# Designing a nanobody against a trigger factor domain protein

The target is a trigger factor C-terminal domain-containing protein from Nitrospirota, and the sequence used may be just one domain of it. The site is helical and combines charged and nonpolar side chains. The binder is a nanobody (VHH) of 116 residues.

Target sequence: MTRLKVEAKDNKEVSQLMQSAIQAEIKRIEIGLNSTNRIIAEFEKKYGISSEKFVKDFAVGDLKGKDEEYAKWADALKLKKRMEDDLKKLKEVEIENVSFFRG

Starting nanobody: EVKLVESGGGLVQPGGSLRLSCAASGSIFLIYFMGWYRQTPGKQRDLVADIDIYGDTYYGDSVKGRFTISRDNTKNTVYLQMNSLKPEDTAVYYCYGLDYLAQSYWGQGTQVTVSS

Computed backbone of the complex, before any changes:
């Protein structure tokens, strides 16, 4: 769980804006994952192998720069992993209002 | 439309340094991965280095230890510091970007020539 603490004069409004921004980013990443998954599925269909086997068979070395289509497939898989990690992190965020500190 | 604009190429003597820059315009969002490929005539593009939005880097074996990739997320810009340049580094260097929709973008390329 990740807590974001909001310390501001108008912390209720700032907290609501921040929560809305987090939800908007979650939706944006979900859209990106849908697009990326579609691209991956198209490669799997075209070459008749799973992405797991593709990475196993071609994972060592420089897939990027070897064959343009294989590089695109590898890039999509790398991006998918990053976006899944980001989505998990964002869904764990809990916004907490804190009292304004002295100062 | 996303556009990648490279700068910083040129002619340099062996052992010299160059710094490449590539600015991305036309994207509301940061480009998830940015980097550099290079190409010599008659060969496929080789990955030189890339960097994600969190600063995690990858380097090709032939440049590791000599080149440093970095990015400035406030400018949506990636840099390649190239030190200890060798004649073998002579190539057209292309900026590369991969956005959150898995769309790839390429710059027009900038020539780097290392010769005495």
């Amino acid at each position: 769980m990740t807590r974001l603490k909001v310390e501001a004069k108008d912390n209720k409004e700032v907290s609501q804006l921040m929560q809305s921004a987090i939800q908007a980013e979650i939706k944006r990443i979900e859209i990106g994952l849908n697009s990326t998954n579609r691209i991956i599925a198209e490669f799997e269909k075209k070459y008749g192998i799973s992405s797991e086997k593709f990475v196993k068979d071609f994972a060592v070395g420089d897939l990027k720069g070897k064959d343009e289509e294989y590089a695109k497939w590898a890039d999509a898989l790398k991006l998918k992993k990053r976006m899944e990690d980001d989505l998990k992190k964002l869904k764990e965020v809990e916004i907490e209002n804190v009292s304004f500190f002295r100062g | 439309e996303v556009k990648l604009v490279e700068s910083g190429g040129g002619l340099v003597q062996p052992g010299g340094s160059l710094r490449l820059s590539c600015a991305a315009s036309g994207s509301i969002f940061l480009i998830y991965f940015m980097g550099w490929y290079r190409q010599t005539p008659g060969k496929q593009r080789d990955l030189v280095a890339d960097i994600d939005i969190y600063g995690d880097t990858y380097y090709g074996d032939s440049v590791k230890g000599r080149f440093t990739i970095s990015r400035d997320n406030t400018k949506n810009t990636v840099y390649l510091q190239m030190n200890s340049l060798k004649p073998e580094d002579t190539a057209v260097y292309y900026c590369y970007g991969l956005d959150y929709l898995a769309q790839s973008y390429w710059g027009q390329g900038t020539q780097v020539t290392v010769s005495s």

The site spans target residues E25 to I39 and D75 to L90. Numbering runs sequentially along each chain, without an antibody scheme, and every edit is in the binder. Each mutant is built on the current lead, the best design so far, and compared with it. All structures and effects on binding are computed from a model of the interface rather than measured.

## The face around target K78 and R82

Q: Would F33I with Y54H hurt the binder's grip on the target?

A: No, the pair is predicted to improve it and becomes the current lead. In CDR1, F33 lies against target K78 and L79, while the smaller I33 keeps only K78. In CDR2, H54 preserves the tyrosine's contact with target R82 and hydrogen bond to target D86. Less bulk may suit this face, but the contacts do not explain the gain.

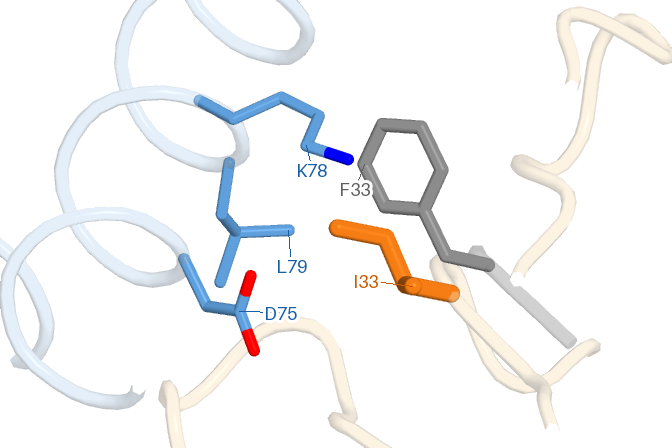
F33I beside target D75, K78 and L79, with the old side chain gray, the new one orange and target residues blue. The close-ups each come from a single predicted structure, whose polar contacts are dashed; some don't hold up in repeat predictions, and the text doesn't count them.

Q: Does H54N with L98I improve binding?

A: No, predicted binding is far worse. N54 hydrogen-bonds to target R82 instead of D86. In CDR3, L98 rests on target D75 and L79, whereas I98, branched nearer the backbone, only grazes L79. The pose shifts, and binder D56 loses its salt bridge to target R82. Either edit could be responsible.

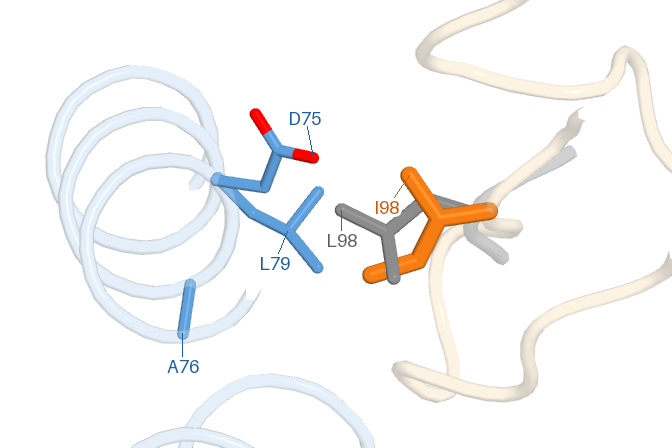
L98I beside target D75, A76 and L79.

Q: How does Y32W with Y96G change affinity?

A: It probably lowers it sharply, as the model finds no reliable placement for the binder. In CDR1, Y32 covers target L79, R82 and M83 and hydrogen-bonds to D86, while binder Y96 in CDR3 bonds to target D75. Tryptophan is bulkier and lacks the hydroxyl, and glycine has no side chain, so both anchors may be lost.

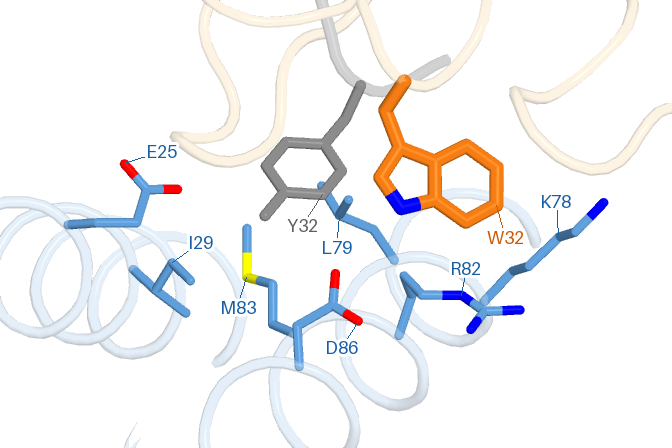
Y32W among target E25, I29, K78, L79, R82, M83 and D86.

Q: Is Y58R harmful or helpful to the complex?

A: Harmful, by prediction. Y58 in CDR2 makes no steady contact in the current lead. Arginine reaches target K78, but that brings positive charges together, and repulsion likely outweighs the added contact.

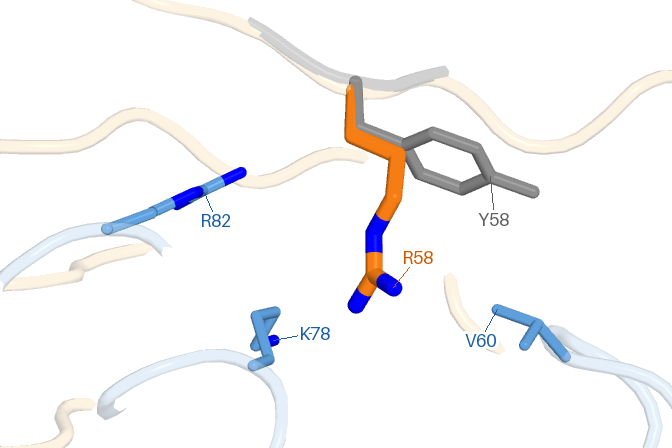
Y58R near target V60, K78 and R82, with the old binder laid onto the new pose.

Q: Would F29S with D56S hurt the binder's grip?

A: No, the predicted grip improves, and both edits enter the current lead. Binder F29 in CDR1 gives up most of its contact with target R28, and D56 in CDR2 gives up its salt bridge to target R82. The pose shifts: binder Y32 reaches target I29, binder I33 meets target R82, and framework Y37 hydrogen-bonds to target K78. Smaller side chains may permit a better seating, even though binder D52 also loses its bridge to target R82.

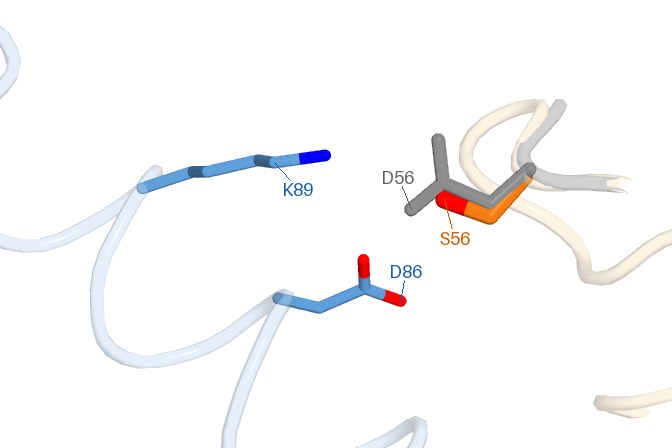
D56S near target D86 and K89, with the old binder laid onto the new pose.

## CDR3 and the patch around target L79

Q: Does D99Y improve binding?

A: No, it is predicted to make binding worse. Either side chain at this CDR3 position only brushes target L79, so the ring adds little. Binder D52 regains its salt bridge to target R82, while binder Y32 trades target I29 for R82. These indirect changes offer no clear explanation.

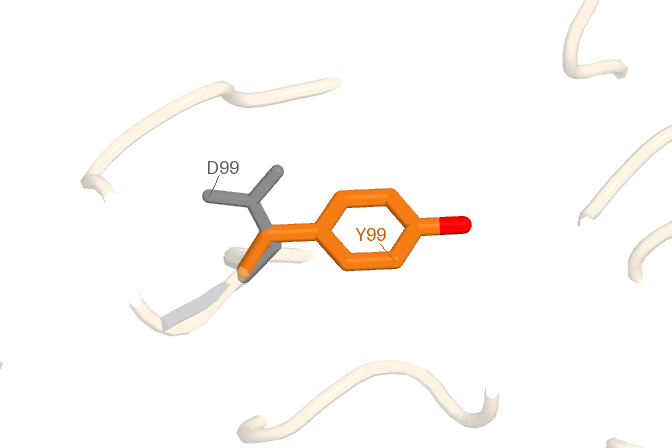
D99Y, with no target residue close enough to be drawn.

Q: How does I33N with L98N change affinity?

A: The prediction is a steep drop, with no dependable binding pose. Binder I33 lies against target K78, L79 and R82, and binder L98 against target D75 and L79. Polar amides are probably poor replacements over a leucine and the greasy stems of lysine and arginine, though the two effects cannot be separated.

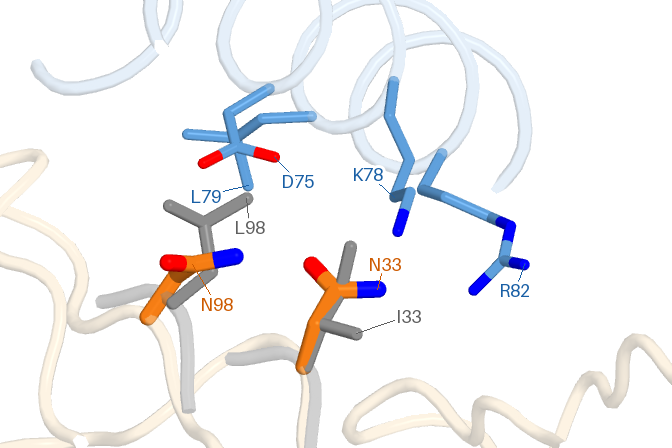
I33N and L98N near target D75, K78, L79 and R82, with the mutant laid onto the earlier design's pose.

Q: Is D50N with Y100T harmful or helpful?

A: Very harmful in the model, which again cannot place the binder with confidence. D50 in CDR2 forms salt bridges with target K78 and R82, and asparagine lacks that charge. Y100 in CDR3 hydrogen-bonds to target E25 and R28 and touches M83, a span threonine is probably too short to cover. Either loss might suffice.

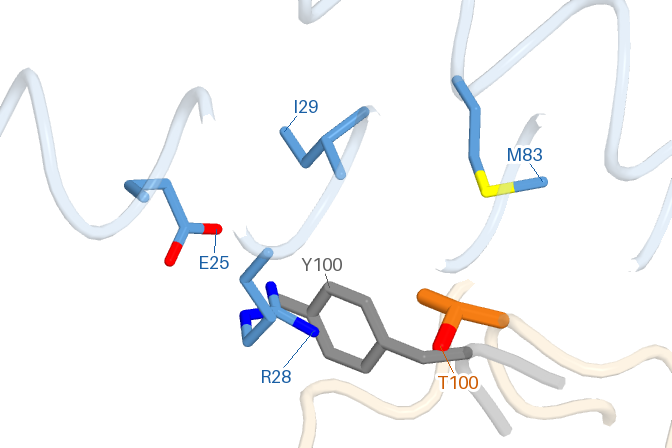
Y100T near target E25, R28, I29 and M83.

Q: Would Y32K hurt the binder's grip?

A: Yes, it is expected to weaken binding greatly. Binder Y32 sits against target I29, L79 and M83, with its hydroxyl bonded to D86. Lysine keeps L79 and gains a salt bridge to target E25, but loses the rest. An ion pair apparently cannot replace a ring that fills this nonpolar patch.

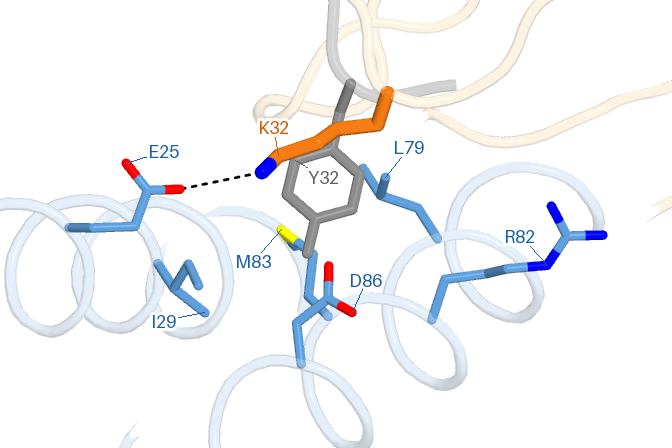
Y32K among target E25, I29, L79, R82, M83 and D86.

Q: Does L98M improve binding?

A: No, the prediction is roughly neutral, and the current lead keeps leucine. Methionine touches target D75 and L79 just as leucine does, probably because it is flexible, nonpolar and similar in size.

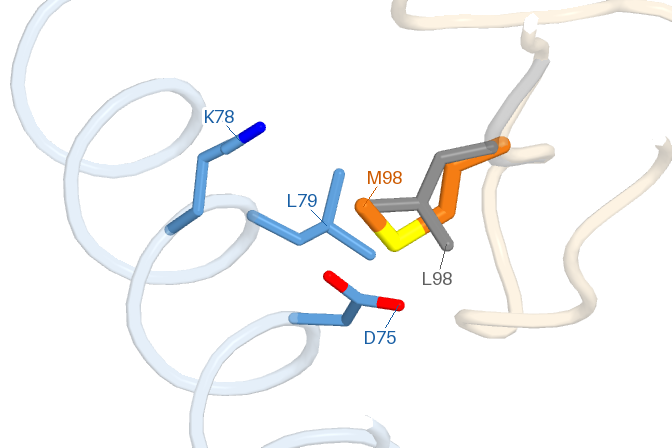
L98M beside target D75, K78 and L79.

## The rim around target E25 and D86

Q: How does S29F with H54Y change affinity?

A: Restoring these starting residues lowers predicted affinity. Binder F29 recovers its contact with target R28. However, H54 in the current lead hydrogen-bonds to target E25 and D86, whereas Y54 only leans on target R82. Binder Y32 also loses target I29. The larger rings may disturb the seating, though neither is tested alone.

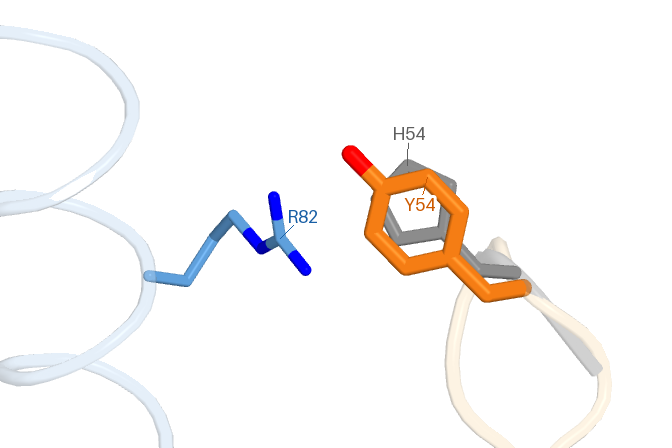
H54Y near target R82, with the old binder laid onto the new pose.

Q: Is Y100K with S104K harmful or helpful?

A: The model calls it harmful. In CDR3, K100 keeps contact with target M83 but loses the tyrosine's hydrogen bonds to target E25 and R28. K104 forms a salt bridge with target D75, which serine hardly reaches. That gain plausibly fails to repay the loss of the ring.

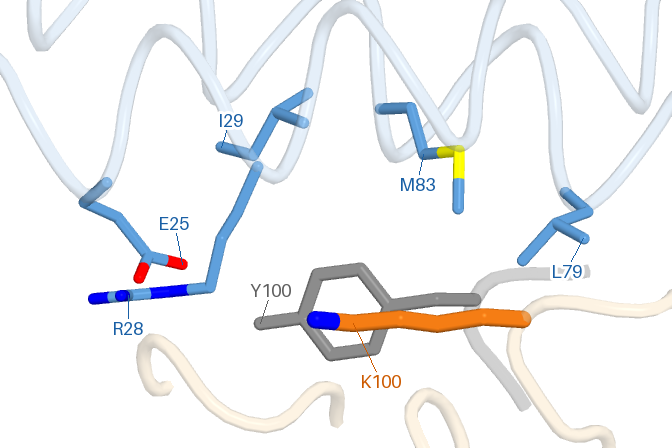
Y100K near target E25, R28, I29, L79 and M83.

Q: Would D52T hurt the binder's grip?

A: No, it should improve it according to the model, and T52 joins the current lead. Binder D52 in CDR2 sits close to target D86, negative against negative. Threonine instead hydrogen-bonds to D86 and nestles against it and target R82. Binder H54 gives up its bond to target D86, but binder Y58 now meets target R82 and bonds to D85. Turning repulsion into a hydrogen bond likely explains the gain.

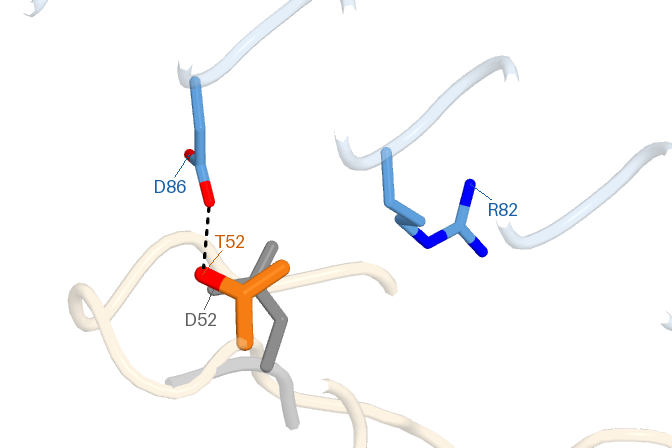
D52T beside target R82 and D86.

Q: Does D50E with S56W improve binding?

A: No, computed binding is worse. Binder E50 keeps the salt bridges to target K78 and R82. Binder S56 hydrogen-bonds to target D86 and K89, whereas tryptophan merely rests on K89, and binder Y58 loses its bond to target D85. Those polar losses may be the cost, though the longer acid could contribute.

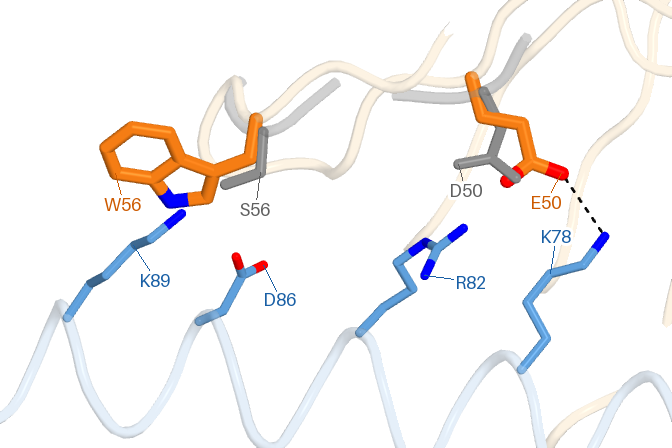
D50E and S56W near target K78, R82, D86 and K89.

## Across the site from target D75 to L90

Q: How does L98Y change affinity?

A: Predicted affinity falls sharply. Tyrosine keeps leucine's contacts with target D75 and L79 and adds a hydrogen bond to D75. Yet binder Y96 loses its own bond there, binder I33 loses target K78, and binder Y58 loses target D85. The ring probably crowds a space that fits leucine or methionine.

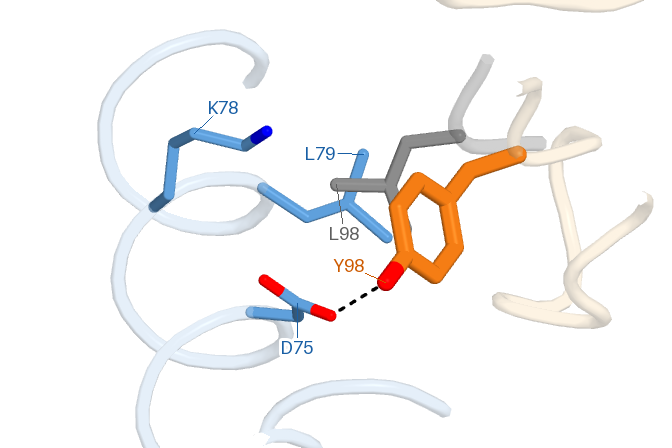
L98Y beside target D75, K78 and L79.

Q: Is H54A with Y58G harmful or helpful?

A: It is predicted to be harmful. Alanine loses histidine's hydrogen bond to target E25 and scarcely reaches D86. Glycine loses tyrosine's bond to target D85 and most of its contact with R82. Trimming both likely leaves CDR2 with too little to hold on by.

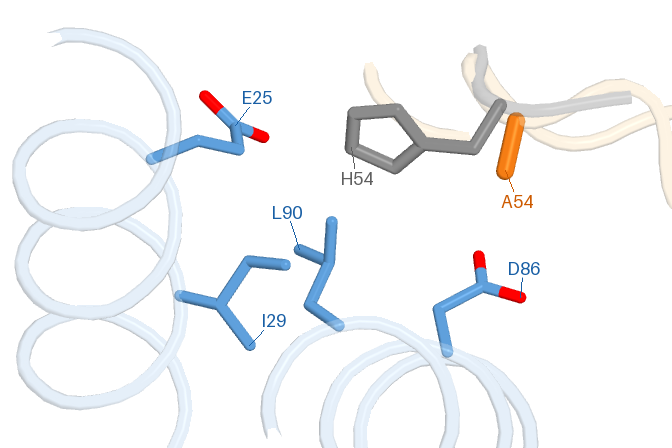
H54A near target E25, I29, D86 and L90.

Q: Would H54Y with L101D hurt the binder's grip?

A: Yes, modelled binding weakens. Y54 keeps the hydrogen bond to target E25 and adds contact with target I29 and L90. In CDR3, L101 only skims target G32, S35, I39 and L79, and aspartate skims just S35 and I39. Binder Y32 loses target I29, and binder Y58 loses target R82 and D85. Displaced neighbours or a charge near target I39 could be the cause.

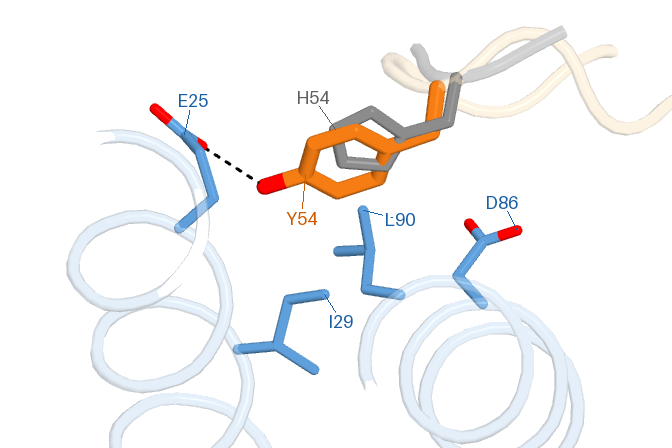
H54Y near target E25, I29, D86 and L90.

## The final design and what the target wants

The best design carries F29S, F33I, D52T, Y54H and D56S. Its modelled interface is confident, and its predicted binding is far better than that of the starting nanobody.

Final nanobody: EVKLVESGGGLVQPGGSLRLSCAASGSISLIYIMGWYRQTPGKQRDLVADITIHGSTYYGDSVKGRFTISRDNTKNTVYLQMNSLKPEDTAVYYCYGLDYLAQSYWGQGTQVTVSS

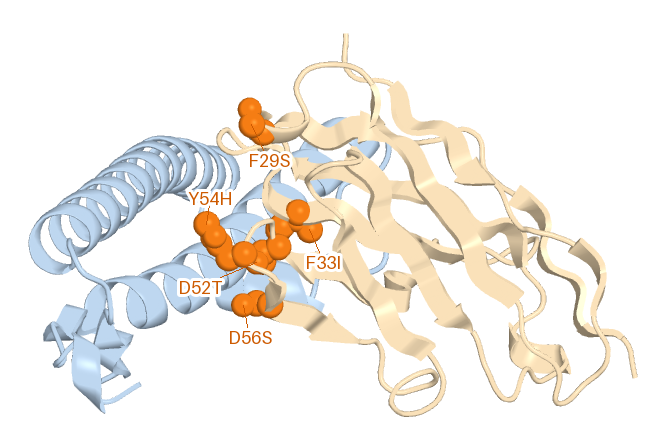
The whole final complex, with the target pale blue, the binder pale orange and side chains that differ from the start as orange spheres.

The predictions favor a nonpolar centre over target L79. Binder Y32 covers it, along with target I29 and M83, and bonds to D86. Beside it, binder position 98 suits leucine or methionine, and I33 supplies compact nonpolar contact.

Around that centre, they favor matched polar partners: binder D50 for target K78 and R82, and neutral T52 and S56 for target D86. Binder H54 and Y100 bond to target E25, binder Y58 to target D85, binder Y96 and S104 to target D75, and framework Y37 to target K78. Of these, only T52 is shown to help by an edit made alone, so the other preferences are less certain.

The predictions argue against like charges at binder 52 near target D86 or at binder 58 near target K78, against lysine at binder 32, and against tyrosine at binder 98 or 99. On this target, a new salt bridge or hydrogen bond seems worthwhile only when the surrounding fit survives.